The target was CDP-6-deoxy-L-threo-D-glycero-4-hexulose-3-dehydrase reductase from Marinomonas: MNMNNKRISLQQGTSEKHFPATEESILEVLIAHSVPIKHACQNGTCGICLTPLITGEIDYGSRQPRGLSDKEQAAGYFLPCIAKCKTDIRIGPPKVKVHR

The starting design was an 86-residue minibinder: SNFNEEYLEDMYEIFMSMRGSAEDQAERAVRRRESIREFEEILREMYDDMVRLARQYVGEREARRYVREFRRHIEDVLRWVRRRMQ

The two are predicted to dock like this:
């Protein structure tokens, strides 16, 4: 059950999907709704879950986004695996990679 | 799964991303004049993460190879930082 009143809006080309934020990370919400998203470490270290944050604010709490460079942060990216919503947010599609 | 057709859980990709993260932290440490001790703690955390991820995604022999190569990389990164911070 969603005990959080914030919304995650995912922009996918010409469409947009909406998910309720929860007490889990943004990554967990996206996975629970079958959104394809790269991930591995789930502690902010590897940077694989890199996702565009278009509007709104997120909170990493006590976690450190070590896999997020200053350039990536300045370009508007964040790490969903350790992030929660501070406000309603709008995000772009996470990067997805085809295995070789 | 149809939703995960472009799946990414490849140990090589994890390894390369972790190398990049260590380099990013090194550049930040130099730019922000962080202490050497704090930077070494960051590298230690990243090493522990590499061990955990390697064991999760590949077999023991292959994991030891990834961990060895990552250790070499962070040692080089640490030397690079020490030179710049004198």
């Amino acid at each position: 059950m969603n005990m959080n009143n914030k919304r995650i809006s995912l922009q996918q080309g010409t469409s947009e999907k909406h998910f309720p934020a929860t007490e889990e990370s943004i990554l967990e919400v996206l996975i629970a709704h079958s959104v394809p998203i790269k991930h591995a470490c789930q502690n902010g270290t590897c940077g694989i879950c890199l996702t565009p944050l278009i509007t709104g604010e997120i909170d990493y709490g006590s976690r450190q986004p070590r896999g997020l460079s200053d350039k990536e942060q300045a370009a508007g990216y964040f790490l969903p695996c350790i992030a929660k919503c501070k406000t309603d947010i709008r995000i772009g599609p996470p990067k997805v990679k085809v295995h070789r | 799964s149809n939703f995960n057709e472009e799946y990414l859980e490849d140990m090589y990709e994890i390894f390369m991303s972790m190398r990049g993260s260590a380099e990013d932290q090194a550049e930040r440490a130099v730019r922000r004049r962080e202490s050497i001790r704090e930077f070494e703690e960051i590298l230690r955390e990243m090493y522990d993460d590499m061990v955990r991820l390697a064991r999760q995604y590949v077999g023991e022999r292959e994991a030891r190879r990834y961990v060895r190569e990552f250790r070499r990389h962070i040692e080089d990164v640490l030397r690079w930082v020490r030179r710049r911070m004198q």

The site consisted mostly of loops. One stretch of the target, from Lys38 to Ile48, offered nonpolar surface at Ala40 and Ile48 beside the polar Asn43 and Thr45. Another ran from Arg66 to the acidic Asp70 and Glu72, and the basic C-terminal tail lay nearby. The binder met this surface with its first two helices.

All structures and binding effects described here were predicted by computation, and none was measured. Each variant carried changes to the binder and was compared with the reference, the best design up to that point.

The first variant combined Phe3 to Tyr, Arg28 to Ser and Arg52 to Gln, and ranked lower. Arg28 in helix 1 had formed a salt bridge with target Asp70, which the short, neutral serine only grazed. Gln52 gave up faint contacts with target Cys41 and Asn43, and position 3 stayed off the interface. The lost bridge may have contributed, but its effect was not isolated.

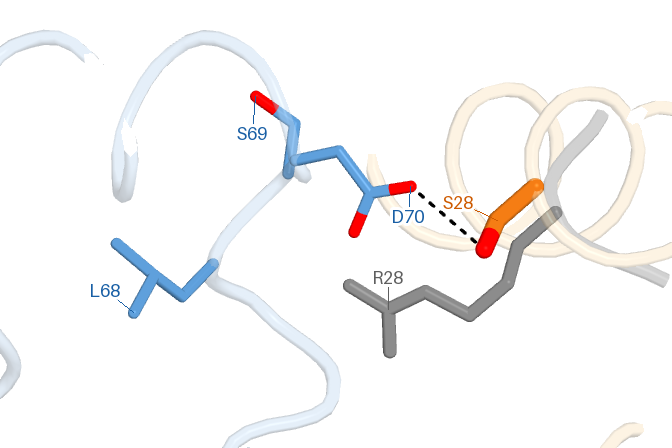
Arg28 to Ser, with the old side chain gray, the new one orange, and target Leu68, Ser69 and Asp70 blue. In every panel, a dashed line is a polar contact in that particular model; a bond that most other predictions lack is treated as absent in the text.

Tyr7 to Trp, Ile14 to Trp and Arg32 to Ser together ranked far lower, and the binder could not be placed reliably. Ile14 in helix 1 had rested against target Ala40 and Ile48, where an indole may have been too bulky. Arg32 had paired with target Asp70, so its removal was also suspect; Tyr7 had no regular partner.

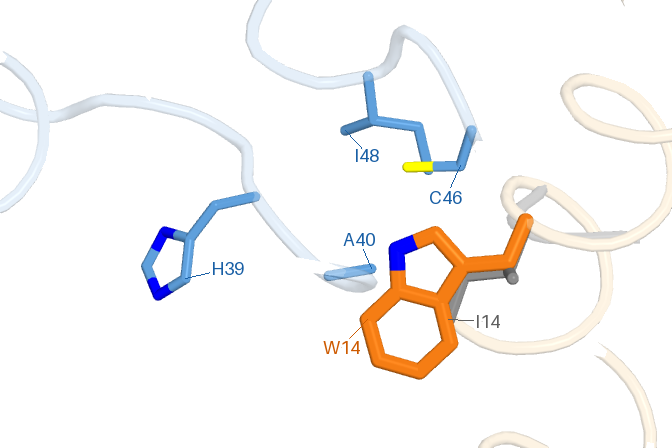
Ile14 to Trp, overlaid on the earlier pose, near target His39, Ala40, Cys46 and Ile48.

On its own, Gln25 to Tyr ranked far lower. This helix 1 glutamine had lain against target Arg66 and hydrogen-bonded to its backbone. No convincing complex emerged with tyrosine, whose rigid ring probably could neither fit that space nor reproduce the bond.

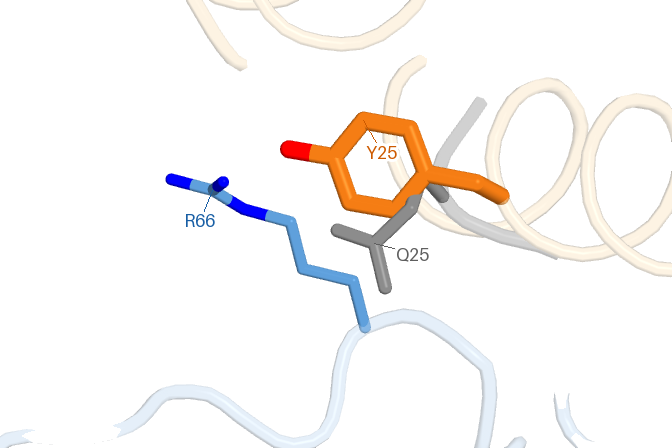
Gln25 to Tyr beside target Arg66.

A variant with Glu13 to Asp, Arg52 to Leu and Tyr57 to Phe ranked far lower. Asp13 still brushed target Ile48, and now Lys97, but Leu52 lost light contacts with target Cys41 and Asn43, as did Phe57 with target His39 and Ala40. The binder shifted, though such marginal contacts did not readily explain so large a drop.

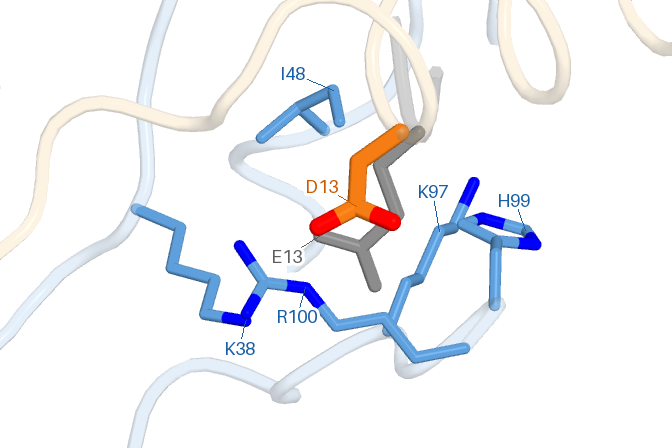
Glu13 to Asp among target Lys38, Ile48, Lys97, His99 and Arg100.

Pairing Tyr7 to Asp with Asp24 to Asn gave a design that ranked higher and became the reference. Asp24 in helix 1 had sat against target Ser69, close to the like charge of target Glu72. Asparagine kept the serine contact without the charge, plausibly relieving repulsion. Position 7 had no lasting contact either way, although it could have contributed indirectly.

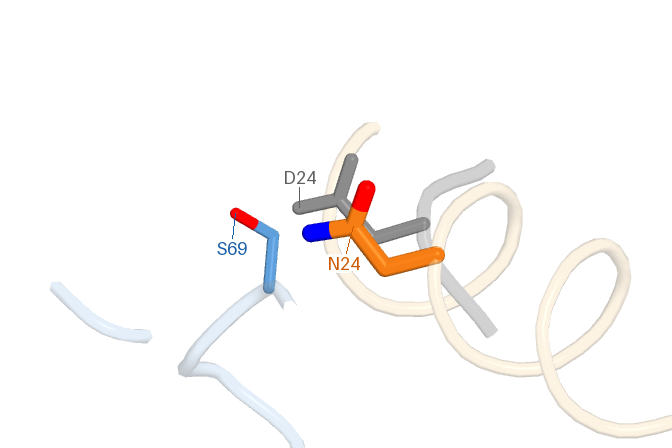
Asp24 to Asn beside target Ser69.

Arg32 to Glu with Ile42 to Asn ranked lower. The charge reversal removed a salt bridge to target Asp70. Asn42 in helix 2 added a hydrogen bond to target Arg66, and binder Ser21 gained one to that residue's backbone, but binder Gln25 lost its own and binder Met18 left target Thr45. The new bonds apparently did not cover the losses.

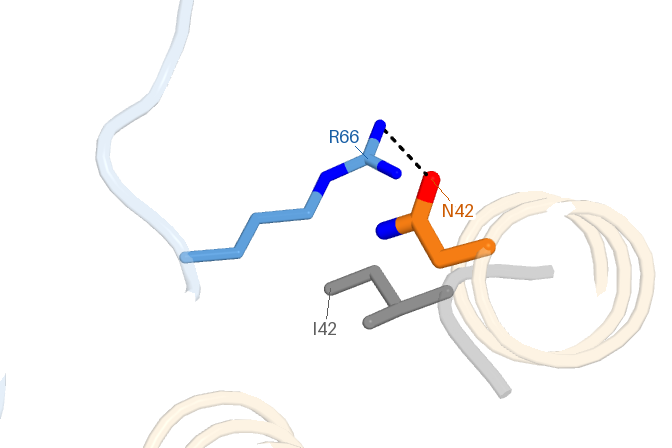
Ile42 to Asn beside target Arg66.

With Ile14 to Asp and Glu45 to Asp, the design ranked far lower and had no dependable docking position. The first change put a carboxylate where isoleucine had covered target Ala40, probably at a cost in desolvation. The second shortened a helix 2 side chain that had formed a salt bridge with target Arg66.

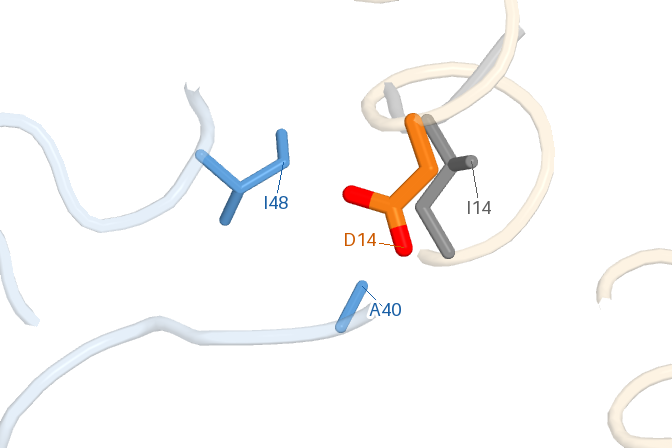
Ile14 to Asp, overlaid on the earlier pose, near target Ala40 and Ile48.

The single change Asp49 to Ala ranked far lower. From helix 2, Asp49 had hydrogen-bonded to target Asn43 and Thr45. A methyl group can accept neither bond, and the binder's placement became uncertain, suggesting that this aspartate anchored the helix to the loop.

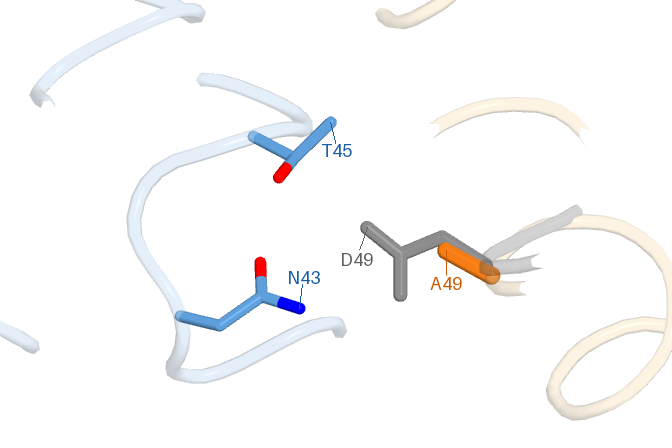
Asp49 to Ala, overlaid on the earlier pose, near target Asn43 and Thr45.

Next came Ile14 to Asp, Ile42 to Val and Glu75 to Arg, which ranked far lower and gave no trustworthy complex. Ile42 had touched target Arg66, while Glu75 in helix 3 had no consistent partner. Charge in place of the nonpolar contact between binder Ile14 and target Ala40 was again a likely cause.

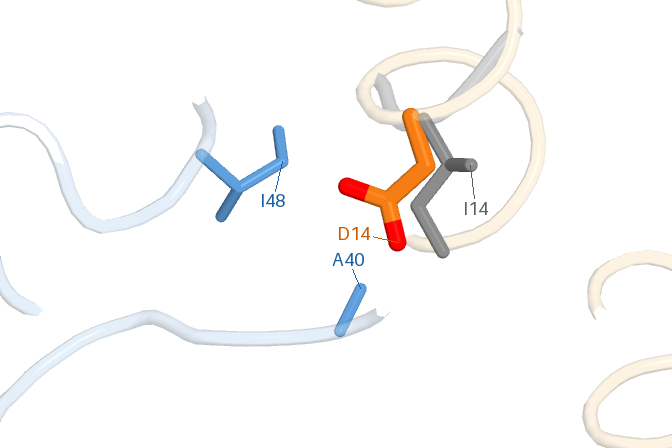
Ile14 to Asp, superposed on the earlier pose, with target Ala40 and Ile48.

Changing only Glu6 to Arg ranked far lower. A glancing contact with target His99 disappeared, as did the distant bridge from binder Arg32 to target Asp70. Positive charge may have been unwelcome near the target's basic tail, although the local contact alone hardly accounted for the effect.

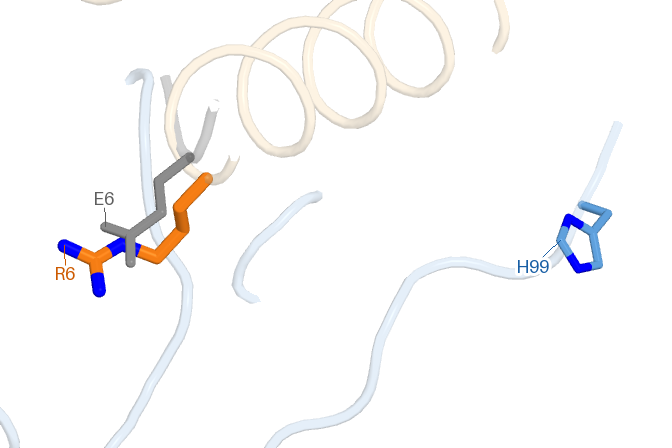
Glu6 to Arg near target His99.

Arg28 to His ranked about level with the reference and was not kept. Histidine lost both the hydrogen bond to the backbone of target Leu68 and the salt bridge to target Asp70, and binder Arg32 also let go of that aspartate. These interactions seemed dispensable, as solvent-exposed ion pairs often are, which cautioned against blaming position 28 alone for the first variant.

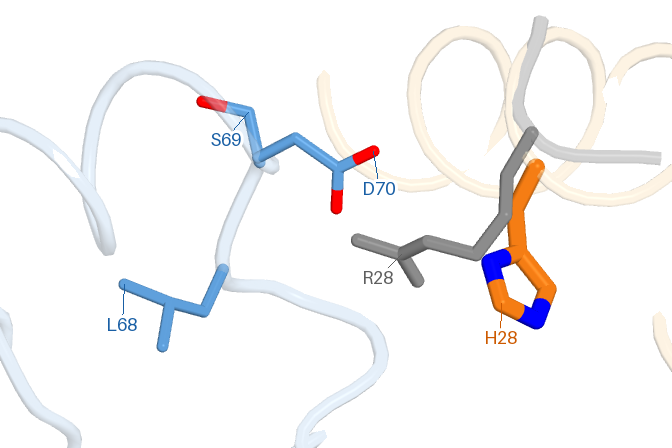
Arg28 to His near target Leu68, Ser69 and Asp70.

The combination of Glu23 to Arg, Ala29 to Val and Asp49 to Ser ranked far lower, with no well-defined binding mode. Of the original residues, only Asp49 had steadily engaged the target. Serine can hydrogen-bond, but it probably lacked the reach or charge to hold target Asn43 and Thr45.

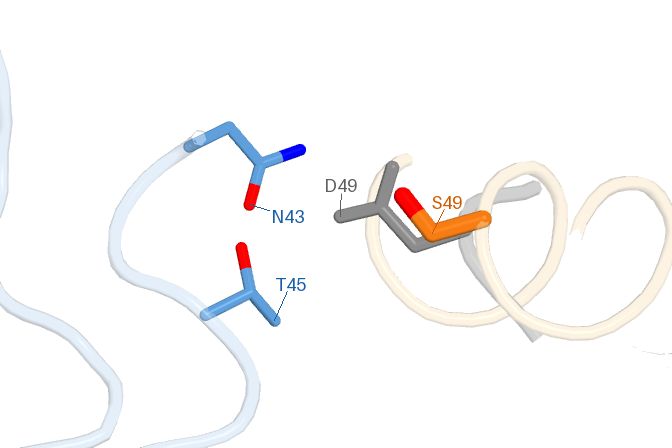
Asp49 to Ser, overlaid on the earlier pose, near target Asn43 and Thr45.

Ser17 to Lys, Gln25 to Asn and Ile42 to Val ranked higher, and all three passed into the reference. In helix 1, Lys17 gave up serine's bond to the backbone of target Cys46, but lay along target Gly47 and Ile48 and formed a salt bridge with target Glu72. Lysine suits such a spot, having a nonpolar stem and a charged tip. The smaller Asn25 and Val42 preserved their contacts with target Arg66, while binder Asn24 and Arg32 lost theirs with target Ser69 and Asp70, respectively. The new bridge was an attractive explanation, but no change was tested alone.

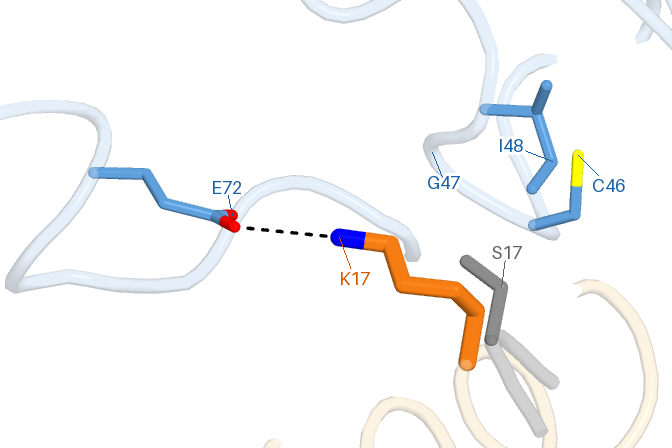
Ser17 to Lys among target Cys46, Gly47, Ile48 and Glu72.

Ile14 to Asp, now by itself, ranked far lower. The binder shifted, and Asp14 found a salt bridge with target Lys38 while still touching target Ile48. Binder Glu13 lost both of those partners, and binder Met18 lost target Thr45. Even with new backbone hydrogen bonds elsewhere, the ion pair appeared a poor substitute for isoleucine's nonpolar fit.

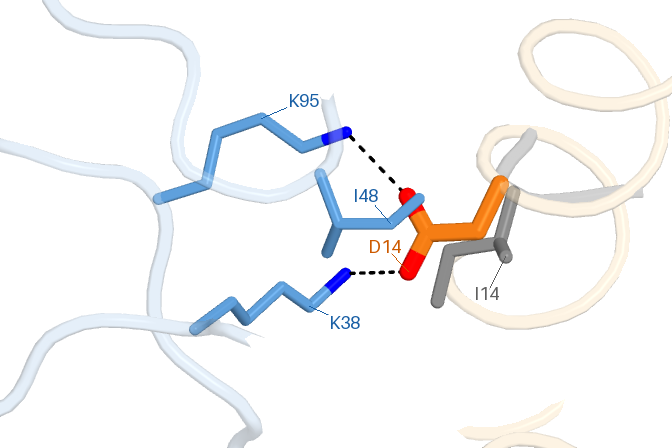
Ile14 to Asp, with the old binder overlaid on the new pose, near target Lys38, Ile48 and Lys95.

Met18 to Leu ranked higher and was carried forward. This helix 1 position still rested on target Thr45 and Cys46, and binder Ser21 gained a hydrogen bond to the backbone of target Arg66. Leucine is less flexible than methionine and may have seated the helix better on the same surface.

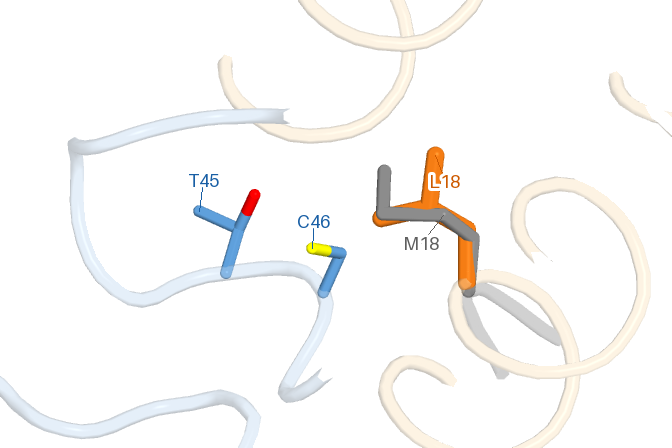
Met18 to Leu beside target Thr45 and Cys46.

A variant carrying Glu6 to Ile, Ser21 to Phe and Arg31 to Gln ranked far lower. Ser21 had hydrogen-bonded to the backbone of target Thr45 and Arg66, whereas phenylalanine spread along target Arg66 to Ser69. Gln31 lost the bridge to target Asp70. The binder moved, with its Ile6 now on target Ala40 in place of its Ile14, perhaps because the ring could not fit where serine had been.

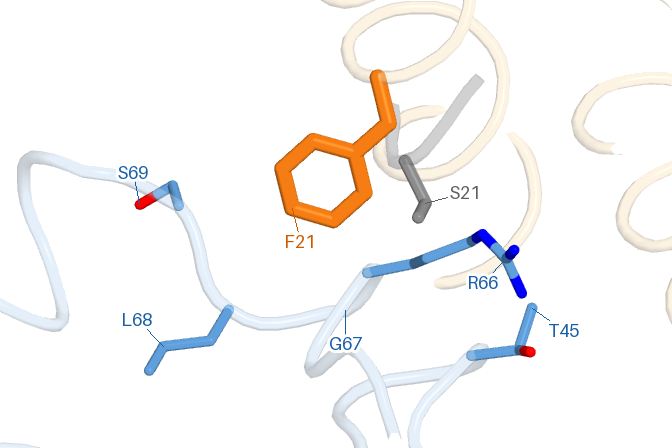
Ser21 to Phe near target Thr45, Arg66, Gly67, Leu68 and Ser69.

When Ile14 to Asp was joined by Arg52 to Tyr, the design ranked far lower. Asp14 again paired with target Lys38 in a shifted complex, abandoning target Ala40. Tyr52 lost arginine's bond to the backbone of target Cys41 and only skimmed target His39 and Ala40. Since the aspartate had been so damaging alone, the tyrosine's share was unclear.

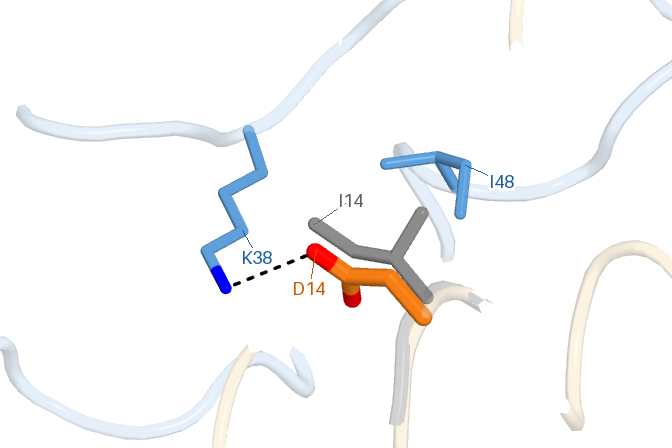
Ile14 to Asp, with the old binder overlaid on the new pose, near target Lys38 and Ile48.

Glu9 to Arg, Lys17 to Ser and Asn25 to Gln ranked far lower. Salt bridges vanished between binder Glu9 and target Arg100 and between binder Lys17 and target Glu72. Neither Gln25 nor Ser21 of the binder bonded to the backbone of target Arg66. Two changes restored residues tolerated earlier, so the charge reversal near the basic tail plausibly added to the cost.

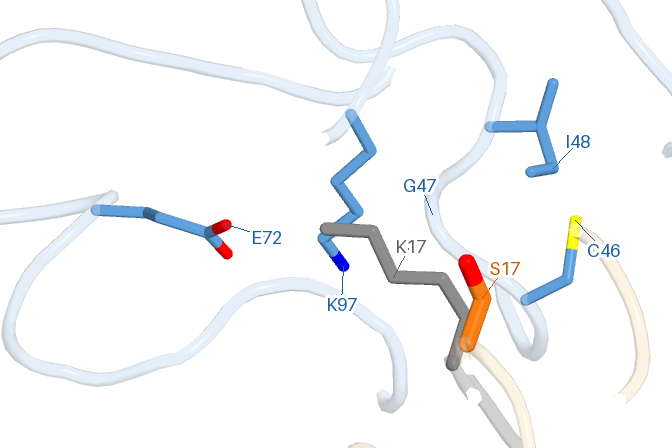
Lys17 to Ser among target Cys46, Gly47, Ile48, Glu72 and Lys97.

Together, Ser21 to Thr, Glu45 to Asp and Asp49 to Ala ranked far lower. The hydrogen bonds from position 49 to target Asn43 and Thr45 were gone and the binder moved, with Thr21 bonding to the backbone of target Cys46 and Asp45 meeting target Thr45. Losing Asp49 could have been sufficient, given its earlier effect alone.

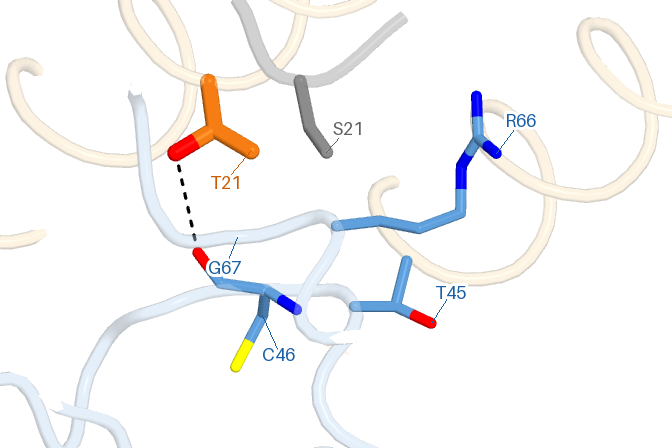
Ser21 to Thr near target Thr45, Cys46, Arg66 and Gly67.

The best design overall was the reference established by Met18 to Leu, which also carried Tyr7 to Asp, Ser17 to Lys, Asp24 to Asn, Gln25 to Asn and Ile42 to Val. It ranked far higher than the start, and its interface was predicted with confidence.

Its sequence was: SNFNEEDLEDMYEIFMKLRGSAENNAERAVRRRESIREFEEVLREMYDDMVRLARQYVGEREARRYVREFRRHIEDVLRWVRRRMQ

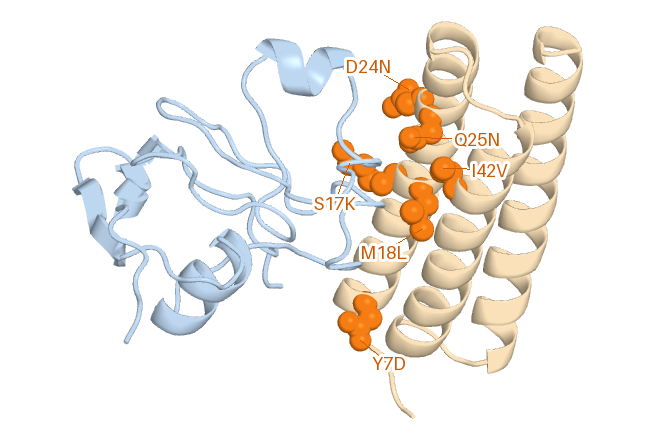
The final complex, with the target pale blue, the binder pale orange and side chains that differ from the start as orange spheres.

For this target, the predictions favored aliphatic side chains on binder helix 1, with Ile14 against target Ala40 and Ile48 and Leu18 against target Thr45 and Cys46. On helix 2 they favored Asp49, bonded to target Asn43 and Thr45. Single changes supported all three. Compact polar residues, Ser21 and Asn25 of the binder, suited the target backbone around Arg66, with binder Val42 alongside, though that evidence came mostly from combined changes.

Around this core, the preferred designs matched the target's charges. Acidic residues at binder positions 6, 9, 10 and 13 faced the target's basic tail and Lys38, while binder Lys17 and a neutral position 24 suited target Glu72. The bridges from binder Arg28 and Arg32 to target Asp70 seemed to matter less. The predictions argued against aspartate at binder position 14, removal of the carboxylate at 49, arginine at 6 and tyrosine at 25, and more tentatively against arginine at 9 and large rings at 14 or 21.